Nanobody design against an HxlR-type helix-turn-helix protein

The site on this target, an HTH hxlR-type domain-containing protein from Actinomycetes, mixes two kinds of chemistry on a mostly helical surface. Tryptophans and leucines, including W25, W31, L32 and L95, lie alongside polar and charged residues such as R46, D100, H103 and R110. A binder has to cover the nonpolar groups without stranding the polar ones away from water or a partner. The binder here is a nanobody of 117 residues. All the structures below are models, and every effect on binding is a computed prediction, never a measurement.

Target sequence: MTRSRAQDPDVCGVTAAIAVIDGKWKTSLLWLLESGPHRPAELRRRLPGLSEKVLTQALREMAEDGLVHREVYDVLPPKTVYTLTGLGRDLSEALGPVSDWGHGHLDRLREREREREAAS

Starting nanobody: EVQLVESGGGLVQTGGSLRLSCTASGSISRFFFIGWYRQVPGTQYELVAGILGDDILLYEDSVKGRFTISRDNAKNTLYLQMNSLKPEDTGMYYCAGGRLGYSDASWGQGTQVTVSS

The two are predicted to dock like this:
């Protein structure tokens, strides 16, 4: 799914919502930013395997979608801090029921596997 | 509603090892984040180690290479293997978990870890 669909005014709401969280790292970034402002170096340190290039791109996309705010402080060296916006918090809250459904689904798959193993 | 109960704390010499366990009353796979926090008296809580999302492992810098977090979803149990313990690791260790999109968190009552020199 391409990122351009999230910014298409004619796409349906479900498609738009899925597109804005698409990618390996964005839900983890939402989680970390819920706890407060973070510098990019802090996010990389807390998310092993996340390269600077991938983080920069993910944060840029999240900022374009209105989920995060980028603040640059005029000091030496320049300090950049990301914060979660009100829209970003709203998205995080909307994901709660979706996550609940997903975990219910996983529980059902595990129960089927236990039943199959007991019957064999 | 999920209750978390820690165990495995105790007194140990510098260089020793402990294994902490956190048993949940329900499925720990419902947590988007589950992990260990510690508090030394007179300080704020600090994250020691955690599991985020699809097995992203987080470690506080001072414990990397010495502590290992793991979980057993079938037993609803989170573990923290602590090796090469130092006196600065002394504190009350708490298991805590949070779900994405909810502001509430589940916390255990804590287990004391004391590392003597």
């Amino acid at each position: 799914m391409t990122r351009s669909r999230a910014q298409d005014p004619d796409v349906c709401g479900v498609t738009a919502a899925i597109a804005v969280i698409d990618g390996k790292w964005k839900t983890s970034l939402l989680w970390l930013l819920e706890s407060g402002p973070h510098r990019p170096a802090e996010l990389r340190r807390r998310l092993p395997g996340l390269s600077e290039k991938v983080l920069t791109q993910a944060l840029r996309e999240m900022a374009e979608d209105g989920l995060v705010h980028r603040e640059v402080y005029d000091v030496l060296p320049p300090k950049t801090v990301y914060t979660l916006t009100g829209l970003g918090r709203d998205l995080s809250e909307a994901l709660g029921p979706v996550s609940d459904w997903g975990h219910g689904h996983l529980d059902r798959l595990r129960e089927r596997e236990r039943e199959r193993e007991a019957a064999s | 509603e999920v209750q978390l109960v820690e165990s495995g704390g105790g007194l140990v010499q510098t260089g020793g090892s402990l294994r902490l366990s956190c048993t949940a009353s329900g499925s720990i796979s419902r947590f988007f984040f589950i992990g260990w926090y510690r508090q030394v008296p007179g300080t704020q809580y600090e994250l020691v180690a955690g599991i985020l999302g699809d097995d992203i492992l987080l470690y506080e810098d001072s414990v990397k290479g010495r502590f290992t977090i793991s979980r057993d979803n079938a037993k609803n149990t989170l573990y923290l293997q602590m090796n090469s313990l130092k006196p600065e690791d002394t504190g009350m260790y708490y298991c805590a978990g949070g779900r994405l999109g909810y502001s509430d968190a589940s916390w255990g009552q804590g287990t004391q870890v004391t590392v003597s020199s």

Residues are numbered sequentially along each chain, with no antibody numbering scheme. In the starting model, binder F32 and F33 in CDR1 and L52 in CDR2 gather around target W31, while CDR3 meets target L95, G96 and D100. Each variant is made from the baseline, meaning the best design up to that point, and is ranked against it. Changes always refer to the binder.

R99S, in CDR3, ranks lower than the starting design. The binder's arginine forms a salt bridge with target D100, and with serine in its place the model cannot settle on a convincing arrangement of the two proteins. Serine has neither the positive charge nor the length to hold that pairing, which is the likely cost. The starting design remains the baseline.

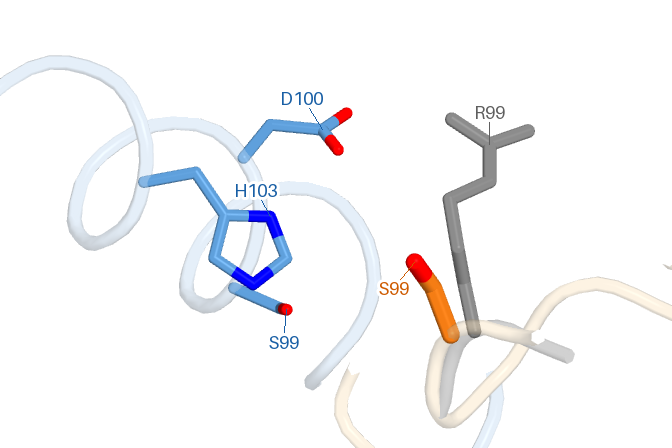
R99S near target S99, D100 and H103, with the old side chain in gray, the new one in orange and target residues in blue. Dashes in these pictures mark polar contacts in a single prediction; the description keeps to bonds found in a majority of the models.

L100Y, at the next CDR3 position, ranks higher. The leucine rests against target L95 alone. Tyrosine keeps that contact, extends to target T27 and W31, and forms a hydrogen bond with the backbone of T27, while binder F32 gives up its own contact with that threonine. The larger, flatter side chain seems to span a gap between target helices that leucine cannot, although this variant does not separate the value of the ring from that of the hydroxyl. Y100 becomes part of the baseline.

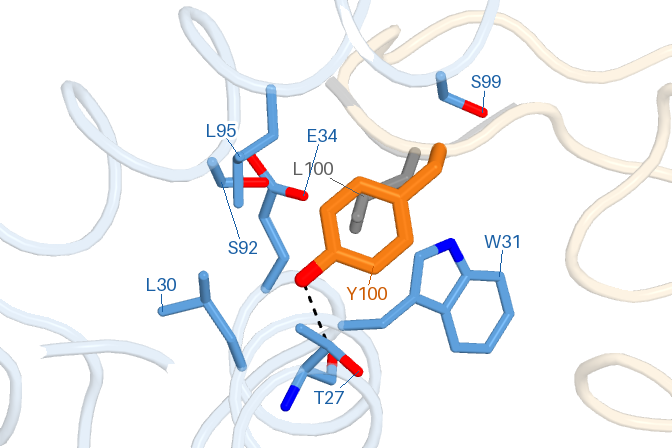
L100Y among target T27, L30, W31, S92 and L95.

With F33L in CDR1, the design ranks lower. Both phenylalanine and leucine lie against target W31, but in the variant binder I56 no longer reaches target L47. Leucine may be a poorer match for the broad indole of tryptophan than an aromatic ring is, and the loss in CDR2 suggests that the effect spreads beyond the changed residue. F33 stays.

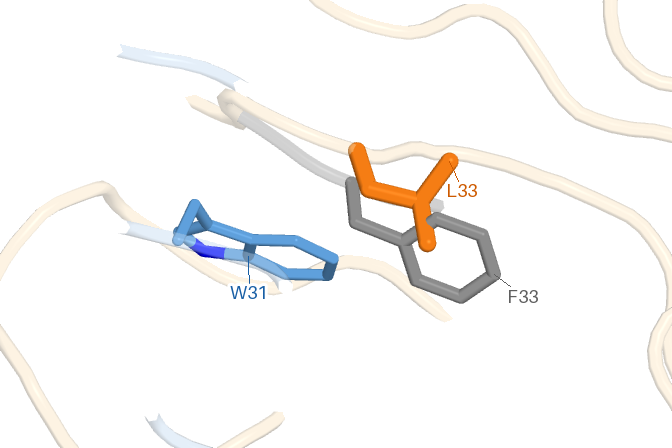
F33L beside target W31.

Y100S ranks lower than the baseline. The tyrosine's contacts with target T27, W31 and L95 disappear, along with its hydrogen bond. Serine finds no consistent partner, and the nanobody docks in another way. A hydroxyl on so short a side chain apparently cannot stand in for the ring that reaches across this patch.

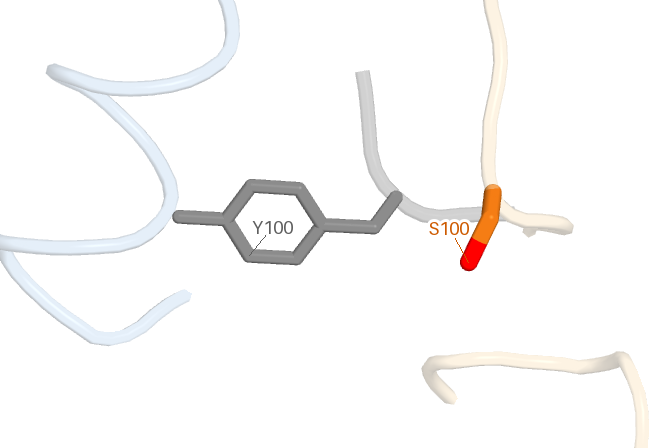
Y100S, with the old binder superimposed on the new pose and no target residue near enough to show.

Y100T, at the same CDR3 position, ranks far lower. In place of the tyrosine wedged among target T27, W31 and L95, there is a short, branched side chain, and no reliable binding arrangement emerges. Threonine probably leaves the same space empty that serine does, though the contacts do not say why it fares worse. The baseline keeps Y100.

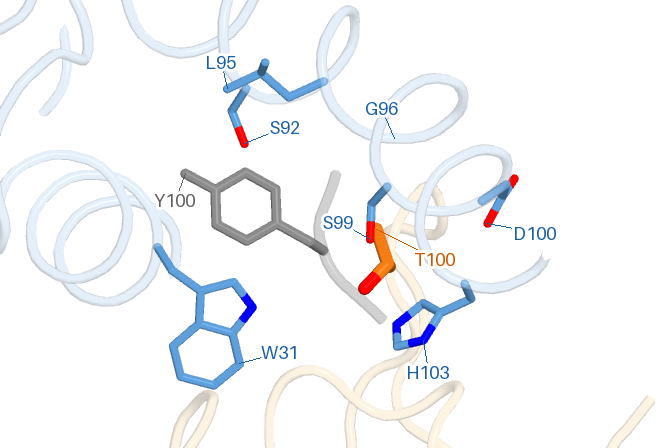
Y100T, with the variant superimposed on the earlier pose near target W31, S92, L95 and G96.

The CDR2 change L58M ranks higher. Leucine and methionine both lie against target R46, so the improvement comes with no new partner and the contacts alone do not account for it. One possibility is that methionine, unbranched and flexible, fits more closely along the hydrocarbon part of the arginine side chain. M58 is carried forward together with Y100.

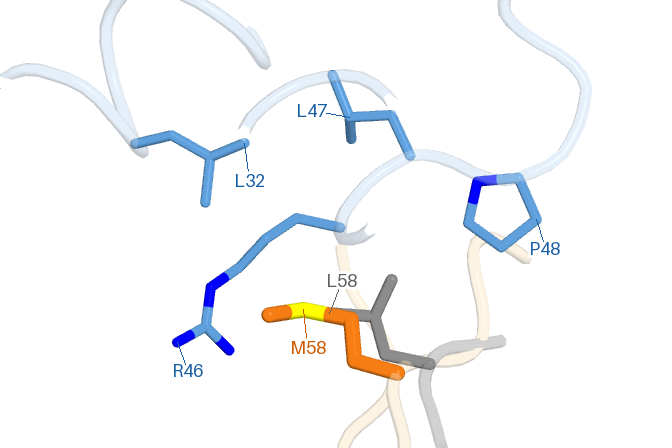
L58M near target L32, R46, L47 and P48.

S27A, in CDR1, ranks about level with the baseline. The binder's serine only grazes target H103 and R110, and alanine retains a faint contact with H103. This is the rim of the interface, where a hydroxyl appears to contribute little. The change is not adopted.

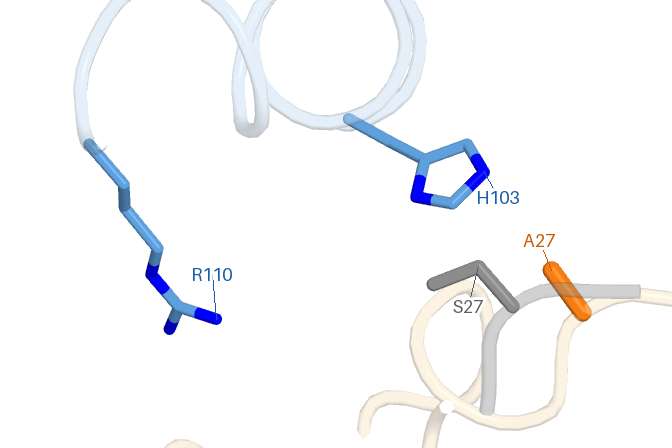
S27A near target H103 and R110.

G98M, in CDR3, also leaves the ranking essentially where it was. Glycine just brushes target W31, whereas methionine settles against target S35, G36, P37 and H38 as the nanobody shifts on the surface. The new contacts bring no net gain, perhaps because the shift needed to accommodate the side chain offsets them. A longer list of partners does not in itself make a better design, and G98 is retained.

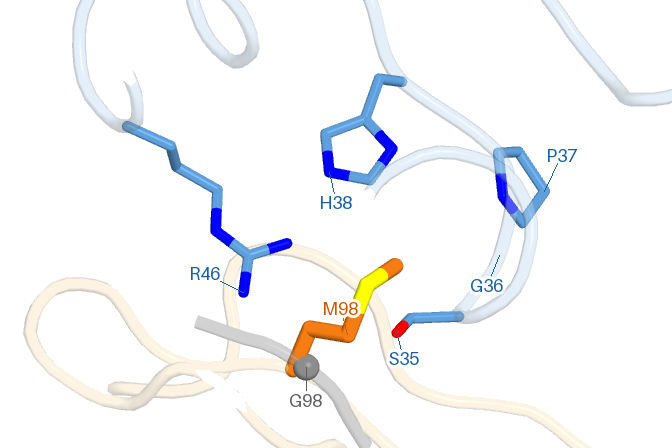
G98M, with the old binder superimposed on the new pose near target S35, G36, P37, H38 and R46.

L52S, in CDR2, ranks far lower. In the baseline this leucine presses against target W31 and L32, and with serine the model no longer places the nanobody with any certainty. A small polar group would leave those nonpolar side chains poorly covered, so L52 looks like part of the hydrophobic core of the interface. It stays in place.

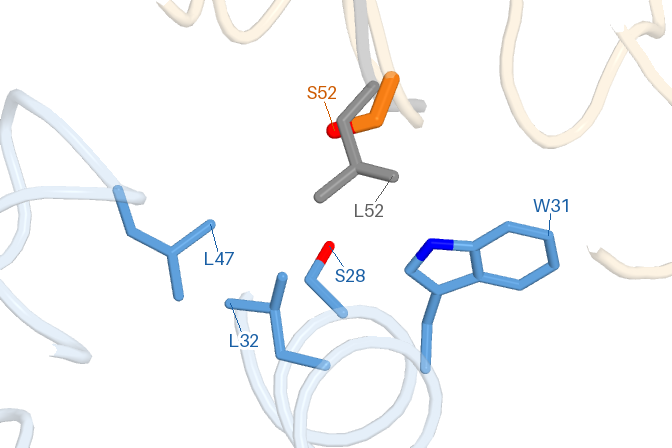
L52S, with the variant superimposed on the earlier pose near target S28, W31, L32 and L47.

I56Y, further along CDR2, ranks lower. Isoleucine contacts target W25 and L47, and tyrosine keeps both while adding P48. Nothing in those contacts explains the decline. The compact aliphatic side chain may simply fit between the tryptophan and the loop better than a long ring with a polar tip does. The baseline keeps I56.

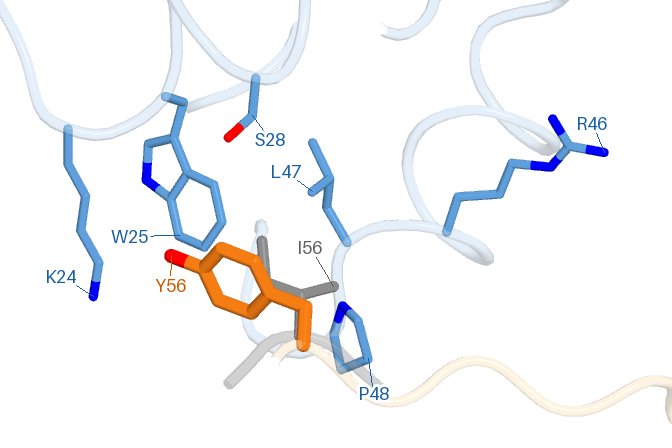
I56Y near target W25, S28, L47 and P48.

Y100F ranks higher than the baseline. Removing the hydroxyl from this CDR3 residue forfeits the hydrogen bond to the backbone of target T27, yet the ring still meets T27, W31 and L95 and now reaches L30 and S92 as well. Binder F32 also regains its contact with target T27. This suggests that the ring was the useful part of tyrosine, and that it seats more fully in the largely nonpolar hollow when there is no hydroxyl to accommodate. The baseline now carries M58 and F100.

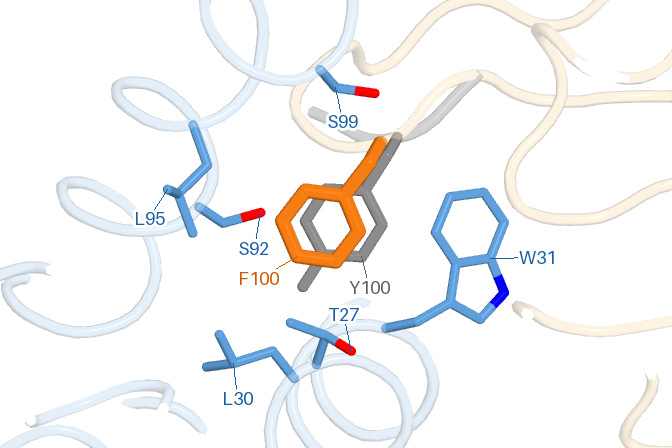
Y100F among target T27, L30, W31, S92 and L95.

S29N, in CDR1, makes no appreciable difference to the ranking. Serine and asparagine each form a hydrogen bond to target H103 through the binder's backbone. Since the main chain supplies the bond, it is reasonable that swapping one small polar side chain for another has little effect. S29 is left as it is.

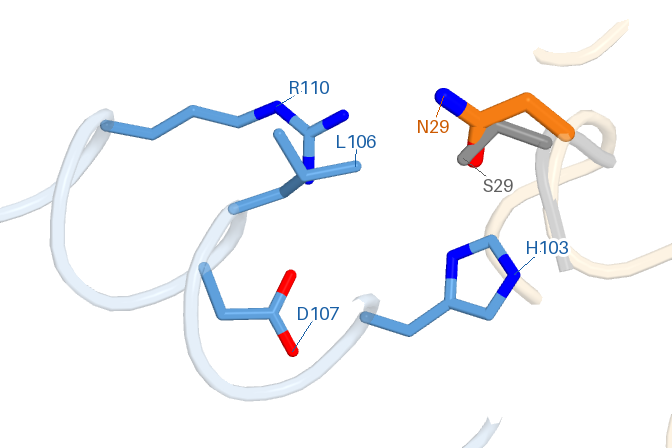
S29N near target H103, L106, D107 and R110.

R99N, in CDR3, ranks far lower. The salt bridge to target D100 gives way to a hydrogen bond with target S99. Binder G101 gains a main-chain hydrogen bond with the backbone of target S92, but binder Y102 stops resting against D100. The new neutral bonds evidently do not make up for what is lost around the aspartate. Together with R99S, this points to a need for a long, positively charged side chain, and the arginine is kept.

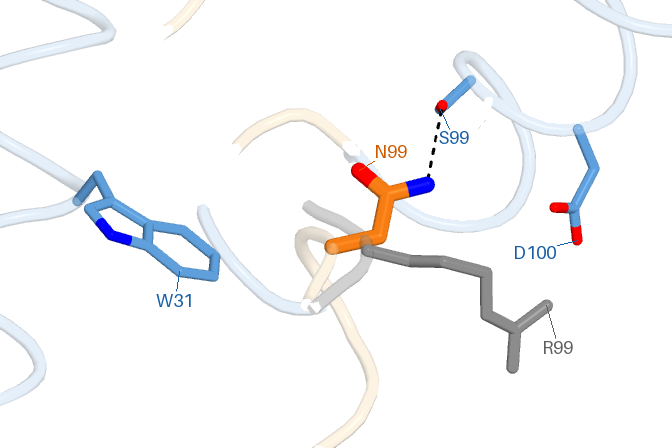
R99N near target W31, S99 and D100.

F100A ranks lower. The CDR3 phenylalanine fills the space bounded by target T27, L30, W31, S92 and L95, while alanine makes no lasting contact and the nanobody adopts another orientation. Alanine is nonpolar too, so hydrophobic character without bulk seems insufficient here.

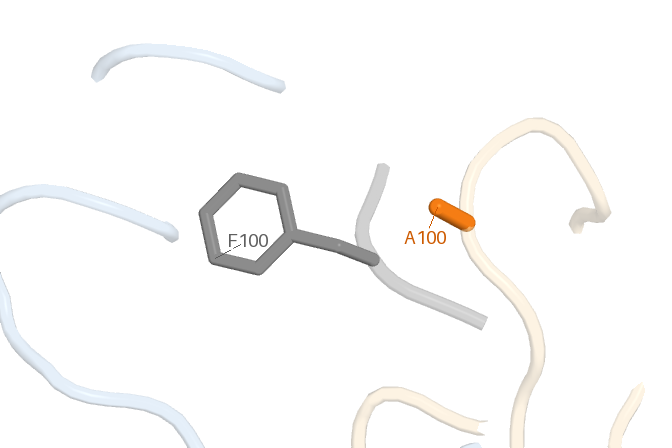
F100A, with the old binder superimposed on the new pose and no target residue within drawing range.

For F100S, the ranking is far lower. The ring's contacts with the same hollow vanish, and in a rearranged complex the serine comes only marginally close to target E42. This agrees with the earlier serine variant, made from tyrosine. Every small side chain tried at binder position 100 either alters the docking or leaves it uncertain, which suggests that the ring helps fix where the whole nanobody sits. F100 remains in the baseline.

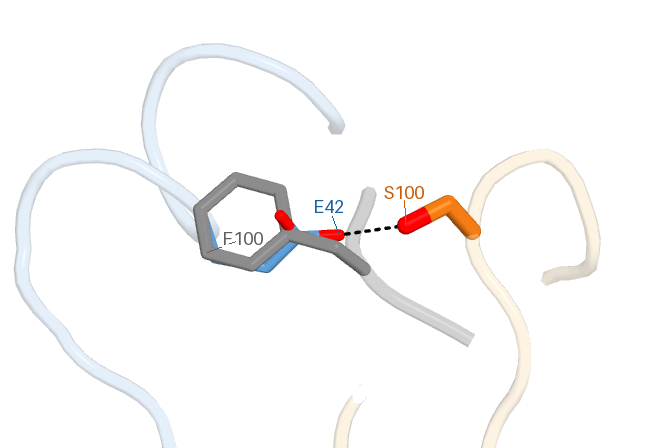
F100S, with the old binder superimposed on the new pose near target E42.

S27T ranks about the same as the baseline. In the current model the CDR1 serine has only a glancing contact with target D107, and threonine has an equally slight one with R110. As with alanine, a modest change at this peripheral position seems to matter little, and serine stays.

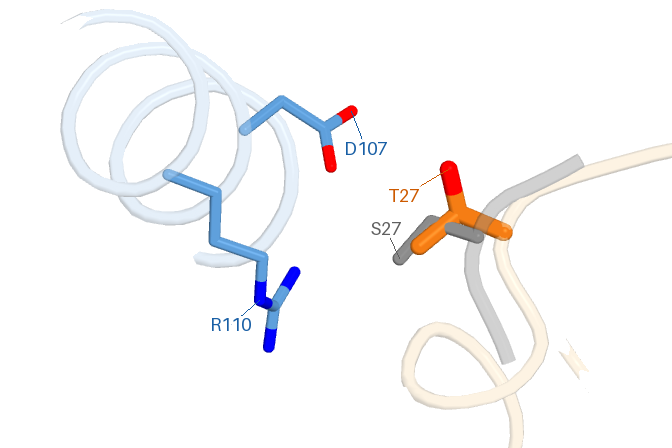
S27T near target D107 and R110.

F32D, also in CDR1, ranks far lower. The binder's phenylalanine lies across target T27, S28 and W31. Aspartate holds on to none of them, and the nanobody is modelled in a different placement. The change both removes a ring and puts a charge beside tryptophan, where shedding water would be costly with no positive partner. Either could be responsible, and this variant does not distinguish them. F32 is retained.

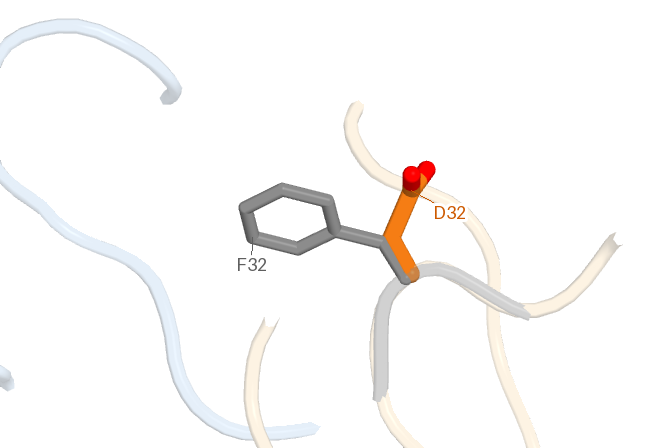
F32D, with the old binder superimposed on the new pose and no target residue close enough to appear.

F33I, at the neighbouring CDR1 position, ranks lower. Isoleucine still touches target W31, as phenylalanine does. Elsewhere, binder M58 gains a contact with W31 and framework residue D61 forms a salt bridge with target R45, so the contacts give no direct reason for the drop. Since leucine also ranks lower here, the simplest inference is that an aromatic ring suits this side of the tryptophan better than a branched aliphatic group. The baseline is unchanged.

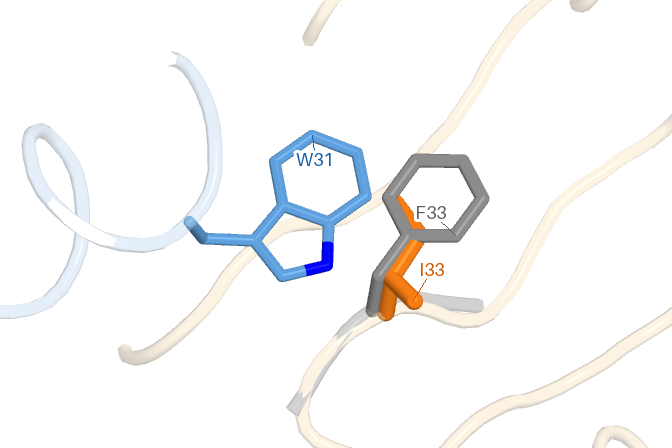
F33I beside target W31.

The best design overall is the one produced by Y100F, which differs from the starting nanobody by L58M + L100F. It ranks far higher than the start, and its predicted interface carries moderate confidence.

Final nanobody: EVQLVESGGGLVQTGGSLRLSCTASGSISRFFFIGWYRQVPGTQYELVAGILGDDILMYEDSVKGRFTISRDNAKNTLYLQMNSLKPEDTGMYYCAGGRFGYSDASWGQGTQVTVSS

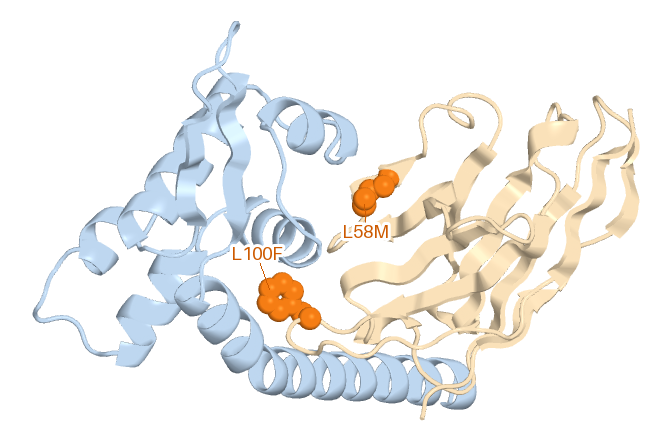
The final complex, with the target in pale blue, the binder in pale orange and the side chains changed by L58M + L100F as orange spheres.

The predictions favor a binder that surrounds target W31 with large nonpolar side chains, namely aromatic rings at binder positions 32, 33 and 100 and leucine at 52. At binder position 100, which also reaches target T27, L30, S92 and L95, phenylalanine is preferred to tyrosine and tyrosine to leucine. Beside this core, the models favor arginine at binder position 99 to pair with target D100, which binder Y102 also contacts in the final design. In CDR2 they prefer isoleucine to tyrosine at 56, against target W25 and L47, and methionine to leucine at 58, against target R46. Binder positions 27 and 29 tolerate the small changes tried, and methionine at 98 brings no net benefit.

The changes to avoid, according to these predictions, are small or polar replacements at binder positions 52 and 100, aspartate at 32, branched aliphatic side chains at 33, and short neutral ones at 99. Extra contacts or hydrogen bonds are no assurance of better predicted binding, and appear to count for less than a well-filled nonpolar core with the salt bridge to target D100 intact.